The target was the actinobacterial-type integration host factor from Corynebacterium, possibly a single domain of it.

Target sequence: MALPTLTPGQRKAALDAAHATRTARAQIKRNLKAGTLDPAQVLCSRGDKNIGGITVVQFIAALPRYGRARAKNICTELGIDPGKHLRALGDIQAFRLAHRITPTNKEN

Starting nanobody, numbered sequentially along the chain: QVQLVESGGALVQPGGSLRLSCAASGFTLSDTSVRWYRQAPGKEREWVAGMMSRFGVTSYEDSVKGRFTISRDDARNTVYLQMNSLKPEDTAVYYCNVDLGDDYWGQGTQVTVSS

Here is the predicted structure of the unmutated complex.
């Protein structure tokens, strides 16, 4: 069977793009864990291809002092499927999640 | 009835500036996030910018960061996208979007950057 019409250069570019995506998501999760990236900023950016592919449970579990069990409990509390990708969060869901996981009135 | 209406799209030369507007009705912008997307011919719609004013954050896709600025006017219930240093690759139909449980899109406004 013949391969698709991709050239060797096109195939390499596709593999490089996939690797870059995995690397970018890993870096985002590391920055969340380190506390150097604001979770509200991440939710605001959920339209980004790299960020939007992270699941809600992965996102919450990456935060300092949150584990996967606590992340699932928050999803249940808010009525959010923990396997939903961040890009699929509605604007009201994203607002409620940001409010739940950040200190109240931080925007004073 | 929720409605989003984009305007301000035009033909501009590379390096030029343009401000897009998204007038919202049927809901209050200050209590939600609003996002800008764009779609070039033959390409997937891509996220451009977002704003969650209550949290003091804005966000931008990497290729527009530093050139585009999202803002809002709550009295007019309108979101803006200021686009500076425009490039041919910014040519697209621009949409604003809000998801309030139901997903709402405007009809889009055409931006063309061509010499």
């Amino acid at each position: 069977m013949a391969l698709p019409t991709l050239t060797p250069g096109q195939r390499k570019a596709a593999l490089d793009a996939a690797h870059a995506t995995r690397t970018a998501r890993a870096q985002i999760k590391r920055n969340l864990k380190a506390g150097t990236l604001d979770p509200a900023q991440v939710l605001c950016s959920r339209g980004d291809k790299n960020i939007g592919g992270i699941t809600v449970v992965q996102f919450i579990a990456a935060l300092p002092r949150y584990g996967r069990a606590r992340a699932k409990n928050i999803c249940t509390e808010l009525g959010i499927d923990p396997g939903k990708h961040l890009r699929a969060l509605g604007d009201i869901q994203a607002f409620r999640l940001a409010h739940r996981i950040t200190p109240t009135n931080k925007e004073n | 009835q929720v409605q989003l209406v984009e305007s301000g799209g035009a033909l501009v030369q590379p390096g030029g500036s343009l401000r897009l507007s998204c007038a919202a009705s049927g809901f209050t912008l200050s209590d939600t996030s609003v996002r800008w997307y764009r779609q070039a011919p033959g390409k997937e719609r891509e996220w451009v910018a977002g704003m969650m004013s209550r949290f003091g954050v804005t966000s931008y896709e990497d290729s527009v960061k530093g050139r585009f600025t999202i803002s809002r006017d709550d009295a007019r219930n309108t979101v803006y996208l200021q686009m500076n240093s425009l490039k041919p690759e910014d040519t697209a139909v621009y949409y604003c979007n809000v998801d309030l449980g139901d997903d709402y899109w405007g009809q889009g406004t055409q931006v063309t950057v061509s010499s």

All structures and binding outcomes here were computed, with designs judged on their predicted interfaces and not by measurement.

## Round 1: D99Y

With D99Y in CDR3, the nanobody was predicted to bind worse than the starting design. The aspartate had rested against the target's G90 and formed backbone hydrogen bonds with its D91. The tyrosine variant could not be placed reliably, perhaps because a large ring suited this close approach poorly. The starting design remained the template, the best sequence so far and the basis for each new variant.

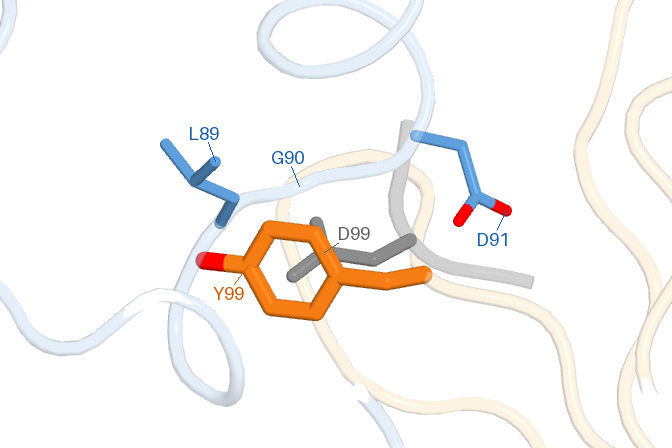
D99Y beside target residues L89, G90 and D91, with the old side chain in gray, the new one in orange and the target's residues in blue. Here and below, any dashes link polar atoms that lie close in one sampled model; some don't hold up in repeat predictions, and the text doesn't count them.

## Round 2: T32N, S33D and R54L

The calculation strongly disfavored T32N and S33D in CDR1 together with R54L in CDR2. In the template, T32 grazed the target's D91 and I92, S33 hydrogen-bonded to its R46 and D91, and R54 lay against its F95. No dependable pose emerged for the variant. An aspartate at position 33 might have been repelled by the target's D91, but the three effects could not be separated.

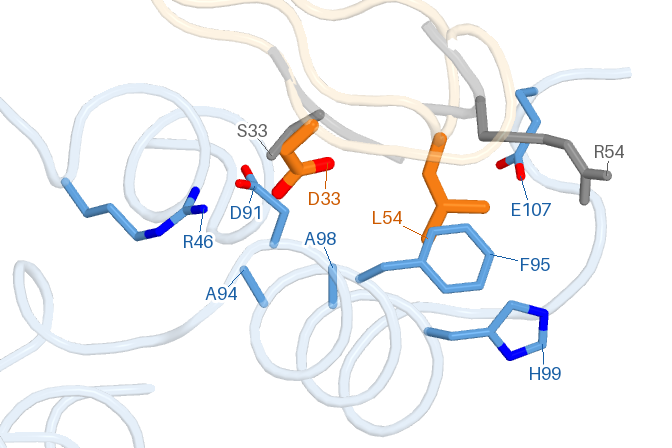
S33D and R54L near target residues R46, D91 and F95, with the variant laid onto the earlier design's pose.

## Round 3: T58L

T58L, in CDR2, was predicted to bind worse. Both threonine and leucine made a backbone hydrogen bond to the target's Q41, so the local contact survived. The losses lay in CDR3, where V98 no longer packed against the target's D91, nor L100 against its I92. The contacts did not reveal how the substitution acted at that distance.

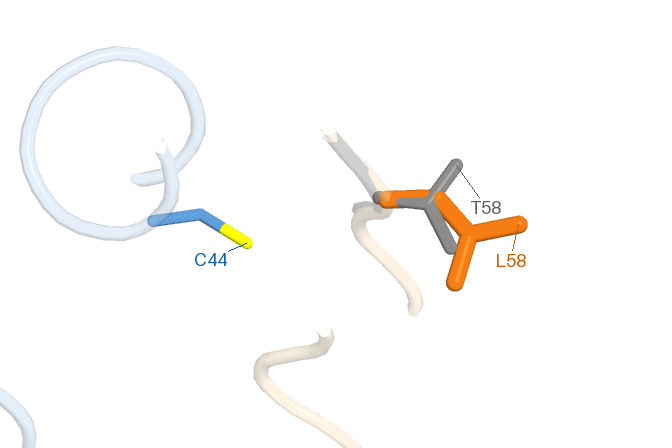
T58L shown with the target's C44.

## Round 4: F55W

Enlarging a CDR2 ring through F55W gave much worse predicted binding. Phenylalanine had nestled among the target's A40, F95, A98 and H99, a largely nonpolar patch on its helices. With tryptophan, the binding position became uncertain. The side chain was still aromatic, so its greater bulk was the likelier difficulty.

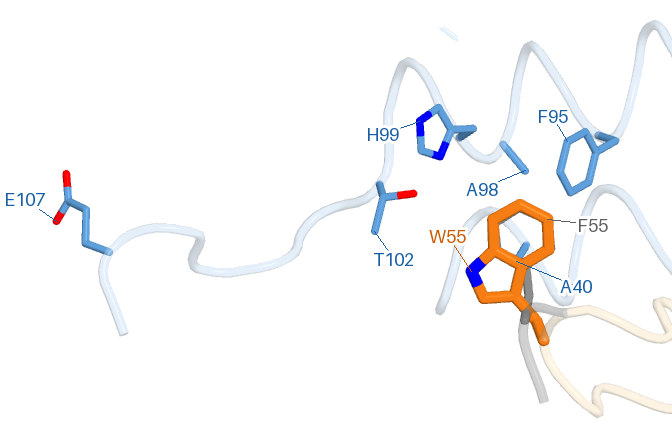
F55W among target residues A40, F95, A98 and H99.

## Round 5: R35F, G50N and D99S

R35F in CDR1, G50N in CDR2 and D99S in CDR3 were heavily disfavored as a set. R35 had formed a salt bridge with the target's D91, though it also sat near the like charge of the target's R46. G50 had only brushed the target's C44, while D99 had met its G90 and D91. The variant had no trustworthy pose. Phenylalanine could not supply the salt bridge, a plausible cost, but either companion substitution might also have contributed.

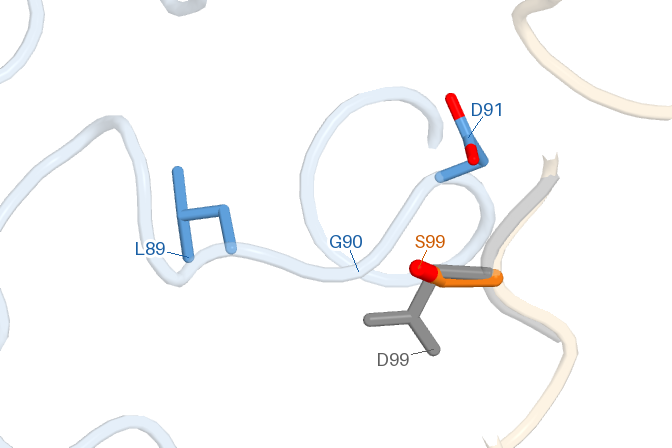
D99S near target residues L89, G90 and D91, with the variant superimposed on the earlier design's pose.

## Round 6: V57I and D99P

A variant carrying V57I in CDR2 and D99P in CDR3 was predicted to bind far worse. V57 had packed against the target's Q41 and C44, and the backbone of D99 had bonded to its D91. Neither new residue could be located with confidence. Proline lacks an amide hydrogen and restricts the backbone, which made it a reasonable suspect, although it was not tested alone.

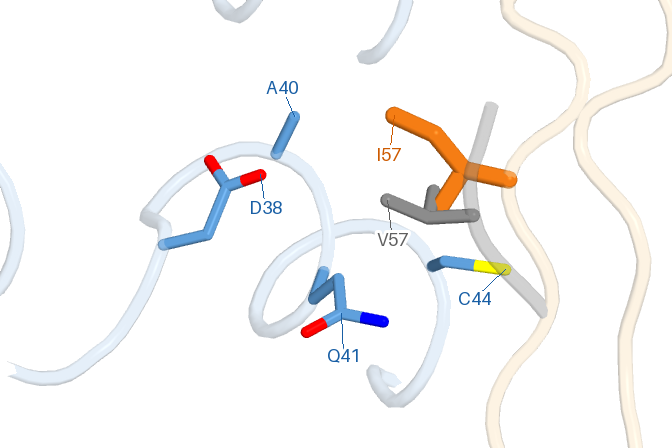
V57I beside target residues A40, Q41 and C44.

## Round 7: S33M

On its own, S33M in CDR1 was strongly disfavored by the calculation. The small serine had fitted against the target's D91 and hydrogen-bonded to both that residue and R46. The model found no convincing placement with methionine. A longer side chain without a hydroxyl probably made a poor partner for these two charged residues.

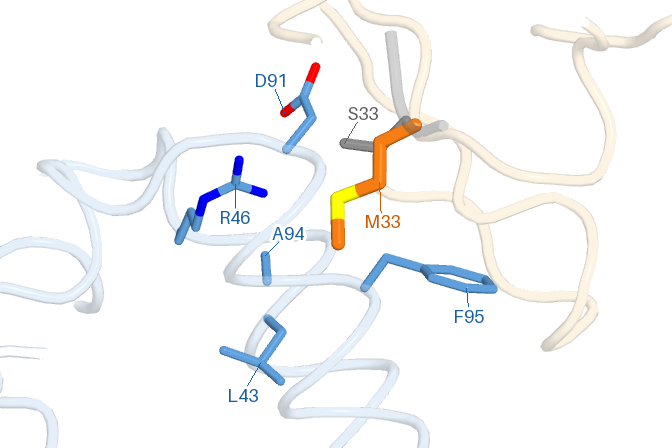
S33M with target residues L43, R46 and D91.

## Round 8: R35Q, R54F and V57M

Predicted binding was much worse with R35Q in CDR1 plus R54F and V57M in CDR2. These replaced the nanobody's salt bridge partner for the target's D91 and the side chains resting on its F95, Q41 and C44. The resulting complex was too uncertain to interpret. As in round 5, the positive charge at position 35 was gone, which suggested its importance without establishing it.

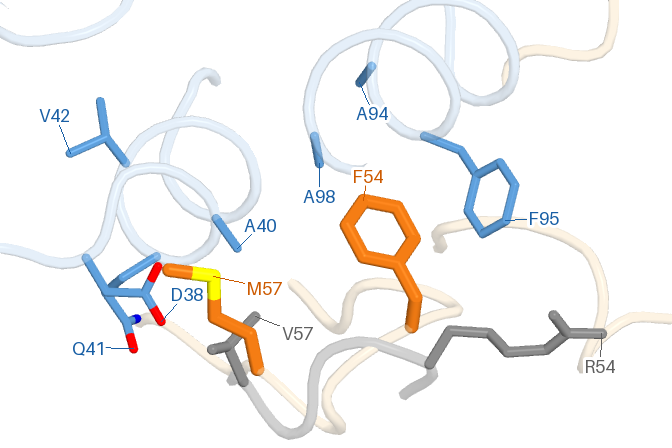
V57M and R54F near target residues A40, Q41 and F95, with the variant overlaid on the earlier design's pose.

## Round 9: F55L and S59D

The CDR2 pair F55L and S59D was predicted to bind far worse. F55 had covered the patch around the target's F95, while S59 had packed against the target's C44 and S45 and hydrogen-bonded to the C44 backbone. The variant did not settle into a reliable pose. Aspartate might have been ill suited to replace a hydroxyl so close to the target's backbone, but this round could not apportion the loss.

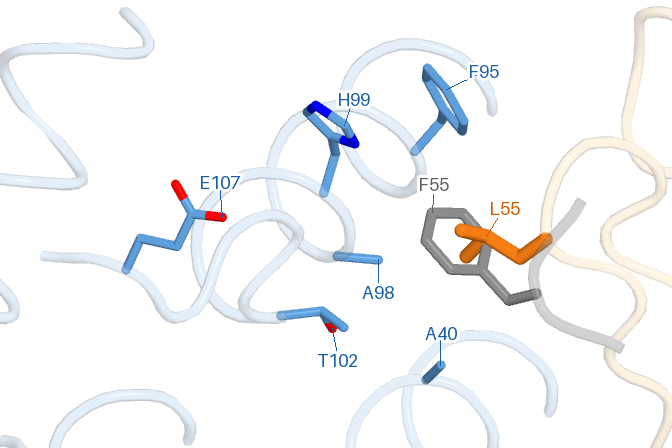
F55L facing target residues A40, F95, A98 and H99.

## Round 10: F55K, V98P and L100G

Combining F55K in CDR2 with V98P and L100G in CDR3 was sharply disfavored. The original side chains had packed against the target's F95 patch, D91 and I92, respectively, and the variant's placement was unresolved. Lysine brought charge to a mostly nonpolar surface, while proline and glycine could have reshaped CDR3. Any of these might have been responsible.

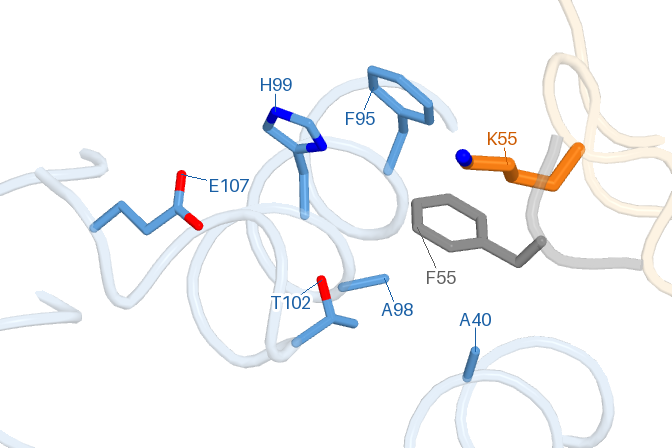
F55K near target residues A40, F95, A98 and H99.

## Round 11: D99N

With D99N in CDR3, the nanobody was predicted to bind far better, and this variant became the template. Asparagine kept the packing against the target's G90 and the backbone hydrogen bonds with its D91. Elsewhere, S59 gained a hydrogen bond to the target's S45, while V98 and L100 lost their packing against its D91 and I92.

Asparagine is nearly the same size as aspartate but neutral, so the gain probably came from removing a negative charge beside the target's D91 while preserving the fit. The same two CDR3 contacts had disappeared in round 3 with the opposite outcome, so their loss alone was a poor guide.

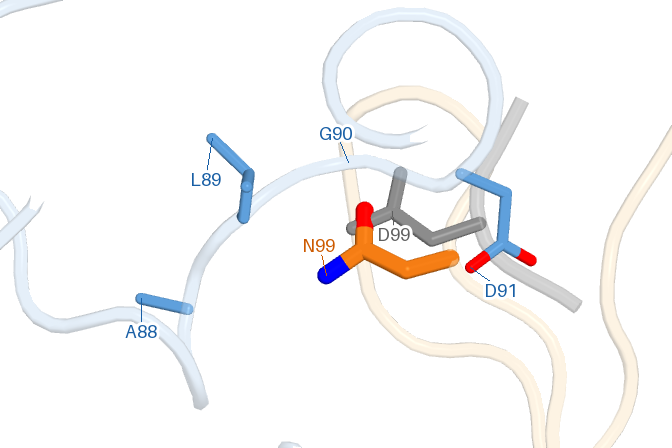
D99N beside target residues A88, L89, G90 and D91.

## Round 12: V57A and N99P

Against the new template, V57A in CDR2 with N99P in CDR3 was predicted to bind much worse. V57 had been resting on the target's A40 and C44, and N99 had held the backbone bonds to its D91. No credible pose was obtained. Alanine offered less packing surface and proline again threatened the backbone pairing, so both could have contributed.

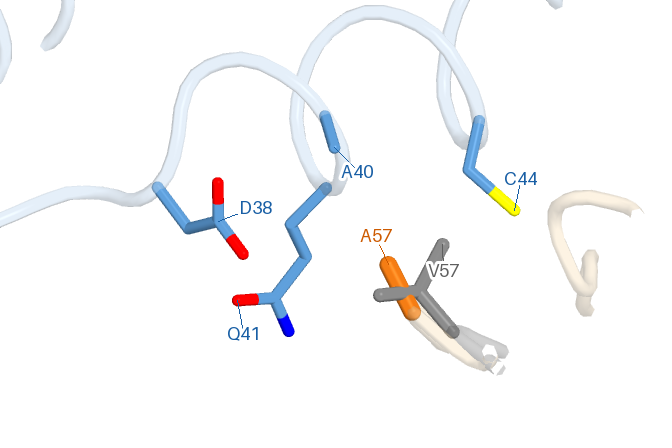
V57A with target residues A40, Q41 and C44.

## Round 13: G50F and T58A

The calculation strongly disfavored G50F and T58A, both in CDR2. G50 had made only glancing contact with the target's C44, and T58 had bonded through its backbone to the target's Q41. The variant's orientation was uncertain. Alanine could in principle have kept a backbone bond, so crowding by the new ring seemed the likelier cause, though the pair did not isolate it.

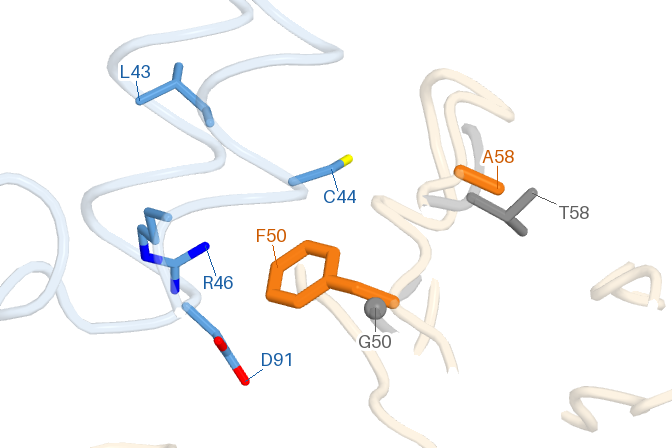
G50F and T58A with target residues L43, C44, R46 and D91.

## Round 14: G50V

G50V alone, in CDR2, gave far worse predicted binding. Valine packed against the target's C44, which glycine had scarcely reached. However, S33 lost its hydrogen bonds to the target's R46 and D91, and S59 lost its bond to the C44 backbone. The added side chain apparently acted as a wedge, gaining one contact at the expense of its neighbors. Such a lack of room would also fit the results with asparagine and phenylalanine here.

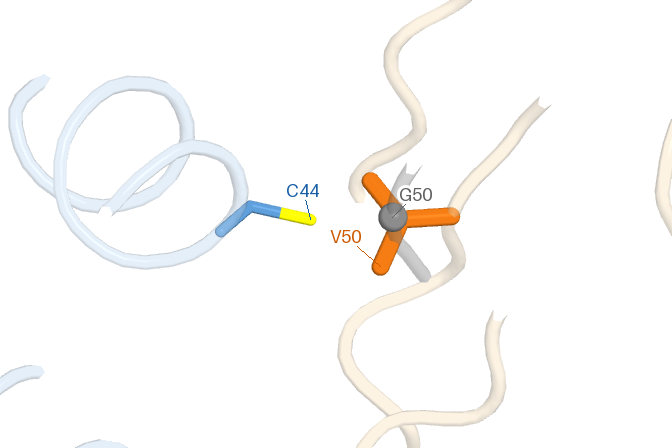
G50V next to the target's C44.

## Round 15: S59Q

The nanobody bearing S59Q in CDR2 was predicted to bind much worse. Serine had sat against the target's C44 and S45, hydrogen-bonding to the backbone of the first and also to the second. Glutamine left the pose in doubt. Although it too can donate hydrogen bonds, it was probably too long for a site that suited a short hydroxyl side chain.

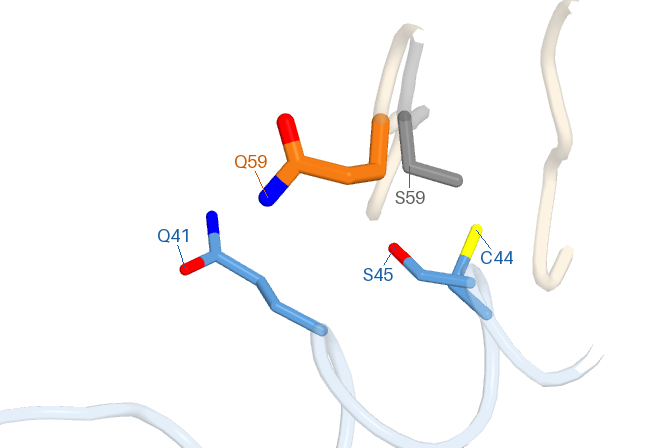
S59Q beside target residues Q41, C44 and S45.

## Round 16: T58K and V98I

T58K in CDR2 with V98I in CDR3 was disfavored by the calculation. Lysine retained the backbone hydrogen bond to the target's Q41, and isoleucine, like valine, only skimmed the target's D91. These unchanged contacts did not explain the decline. Threonine might have helped shape the strand, since every variant that replaced it was disfavored.

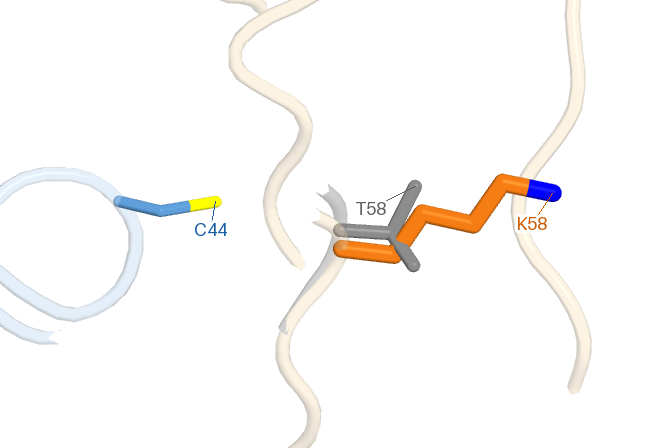
T58K shown with the target's C44.

## Round 17: F55L and G56N

The adjacent CDR2 substitutions F55L and G56N were predicted to bind better, and both were carried into the template. F55 had contacted the target's F95, A98, H99 and T102, whereas leucine touched only F95. Position 56 had no steady target contact before or after. Meanwhile, S33 packed against the target's D91 but lost a hydrogen bond to it.

The contacts offered no clear reason for the gain, and neither substitution could be credited alone. Leucine was evidently acceptable at position 55 in this setting, which cast more suspicion on S59D in round 9.

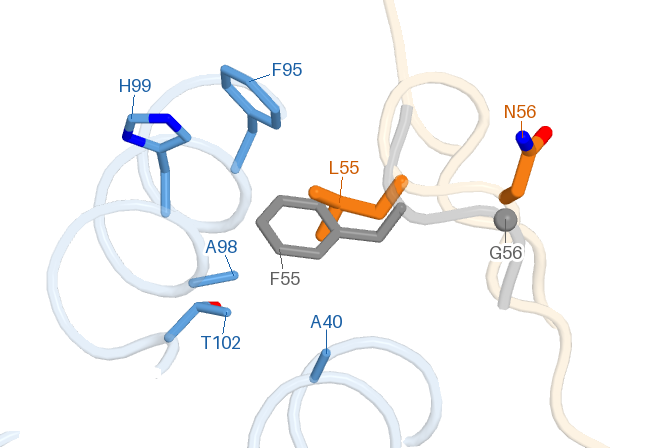
F55L and G56N near target residues F95, A98, H99 and T102.

## Round 18: S30R, S53L and V57L

The calculation favored S30R in CDR1 with S53L and V57L in CDR2, and all three were kept. Positions 30 and 53 made no lasting contact with the target in either design. Valine at position 57 had packed against the target's A40, Q41 and C44, while leucine kept A40 and C44. S33 gained a backbone hydrogen bond to the target's D91. A small adjustment in how the loops sat might have helped, but no single substitution was isolated.

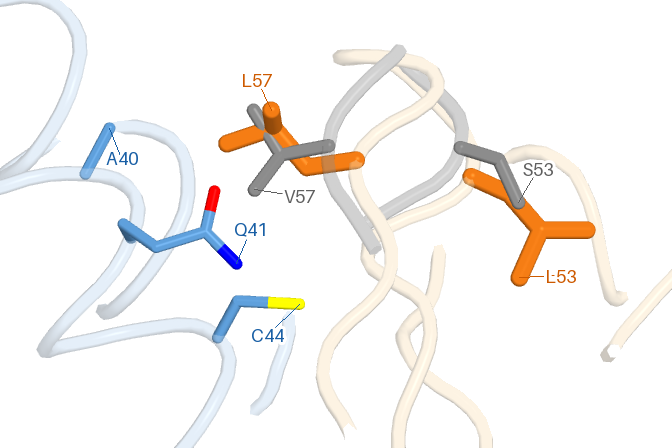
V57L and S53L with target residues A40, Q41 and C44.

## The resulting design

The round 18 variant was the best overall, carrying S30R, S53L, F55L, G56N, V57L and D99N. Its interface was modelled with confidence, and it was predicted to bind far better than the starting nanobody.

Final sequence: QVQLVESGGALVQPGGSLRLSCAASGFTLRDTSVRWYRQAPGKEREWVAGMMLRLNLTSYEDSVKGRFTISRDDARNTVYLQMNSLKPEDTAVYYCNVNLGDDYWGQGTQVTVSS

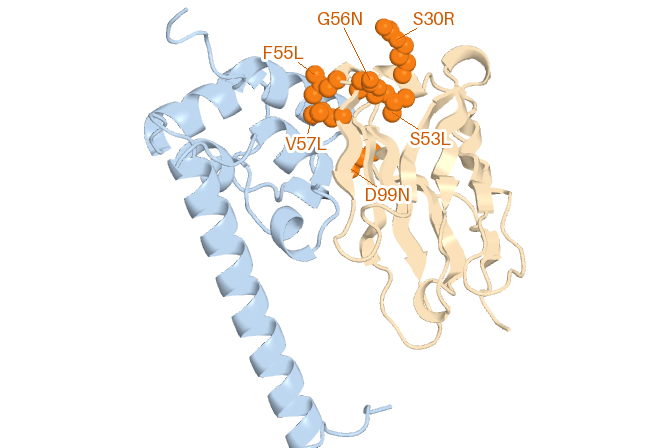
The whole final complex, with the target in pale blue, the binder in pale orange and the side chains that differ from the start as orange spheres.

## What the target wanted

The predictions favored a binder organized around the target's D91. Nanobody T32 packed against it, R35 supplied a salt bridge, and S33 bonded to both it and the target's R46. At position 99, a compact, neutral asparagine that preserved the backbone pairing gave the clearest single gain.

Along the target's C44 and S45, the calculation preferred small residues, with glycine at nanobody position 50 and serine at 59. It also preferred threonine at 58, whose backbone bonded to the target's Q41. Nonpolar packing completed the modelled interface. Framework W47 lay on the target's S45, G47 and D48, M52 on its L43, C44 and A94, and L57 on its A40 and C44. L55 joined R54 against the target's F95.

The predictions argued against extra bulk at nanobody positions 33, 50 and 59, tryptophan at 55, and a negative charge or large ring at 99. Proline at 99 and removal of R35 also looked unfavorable, although both were tested only alongside other substitutions.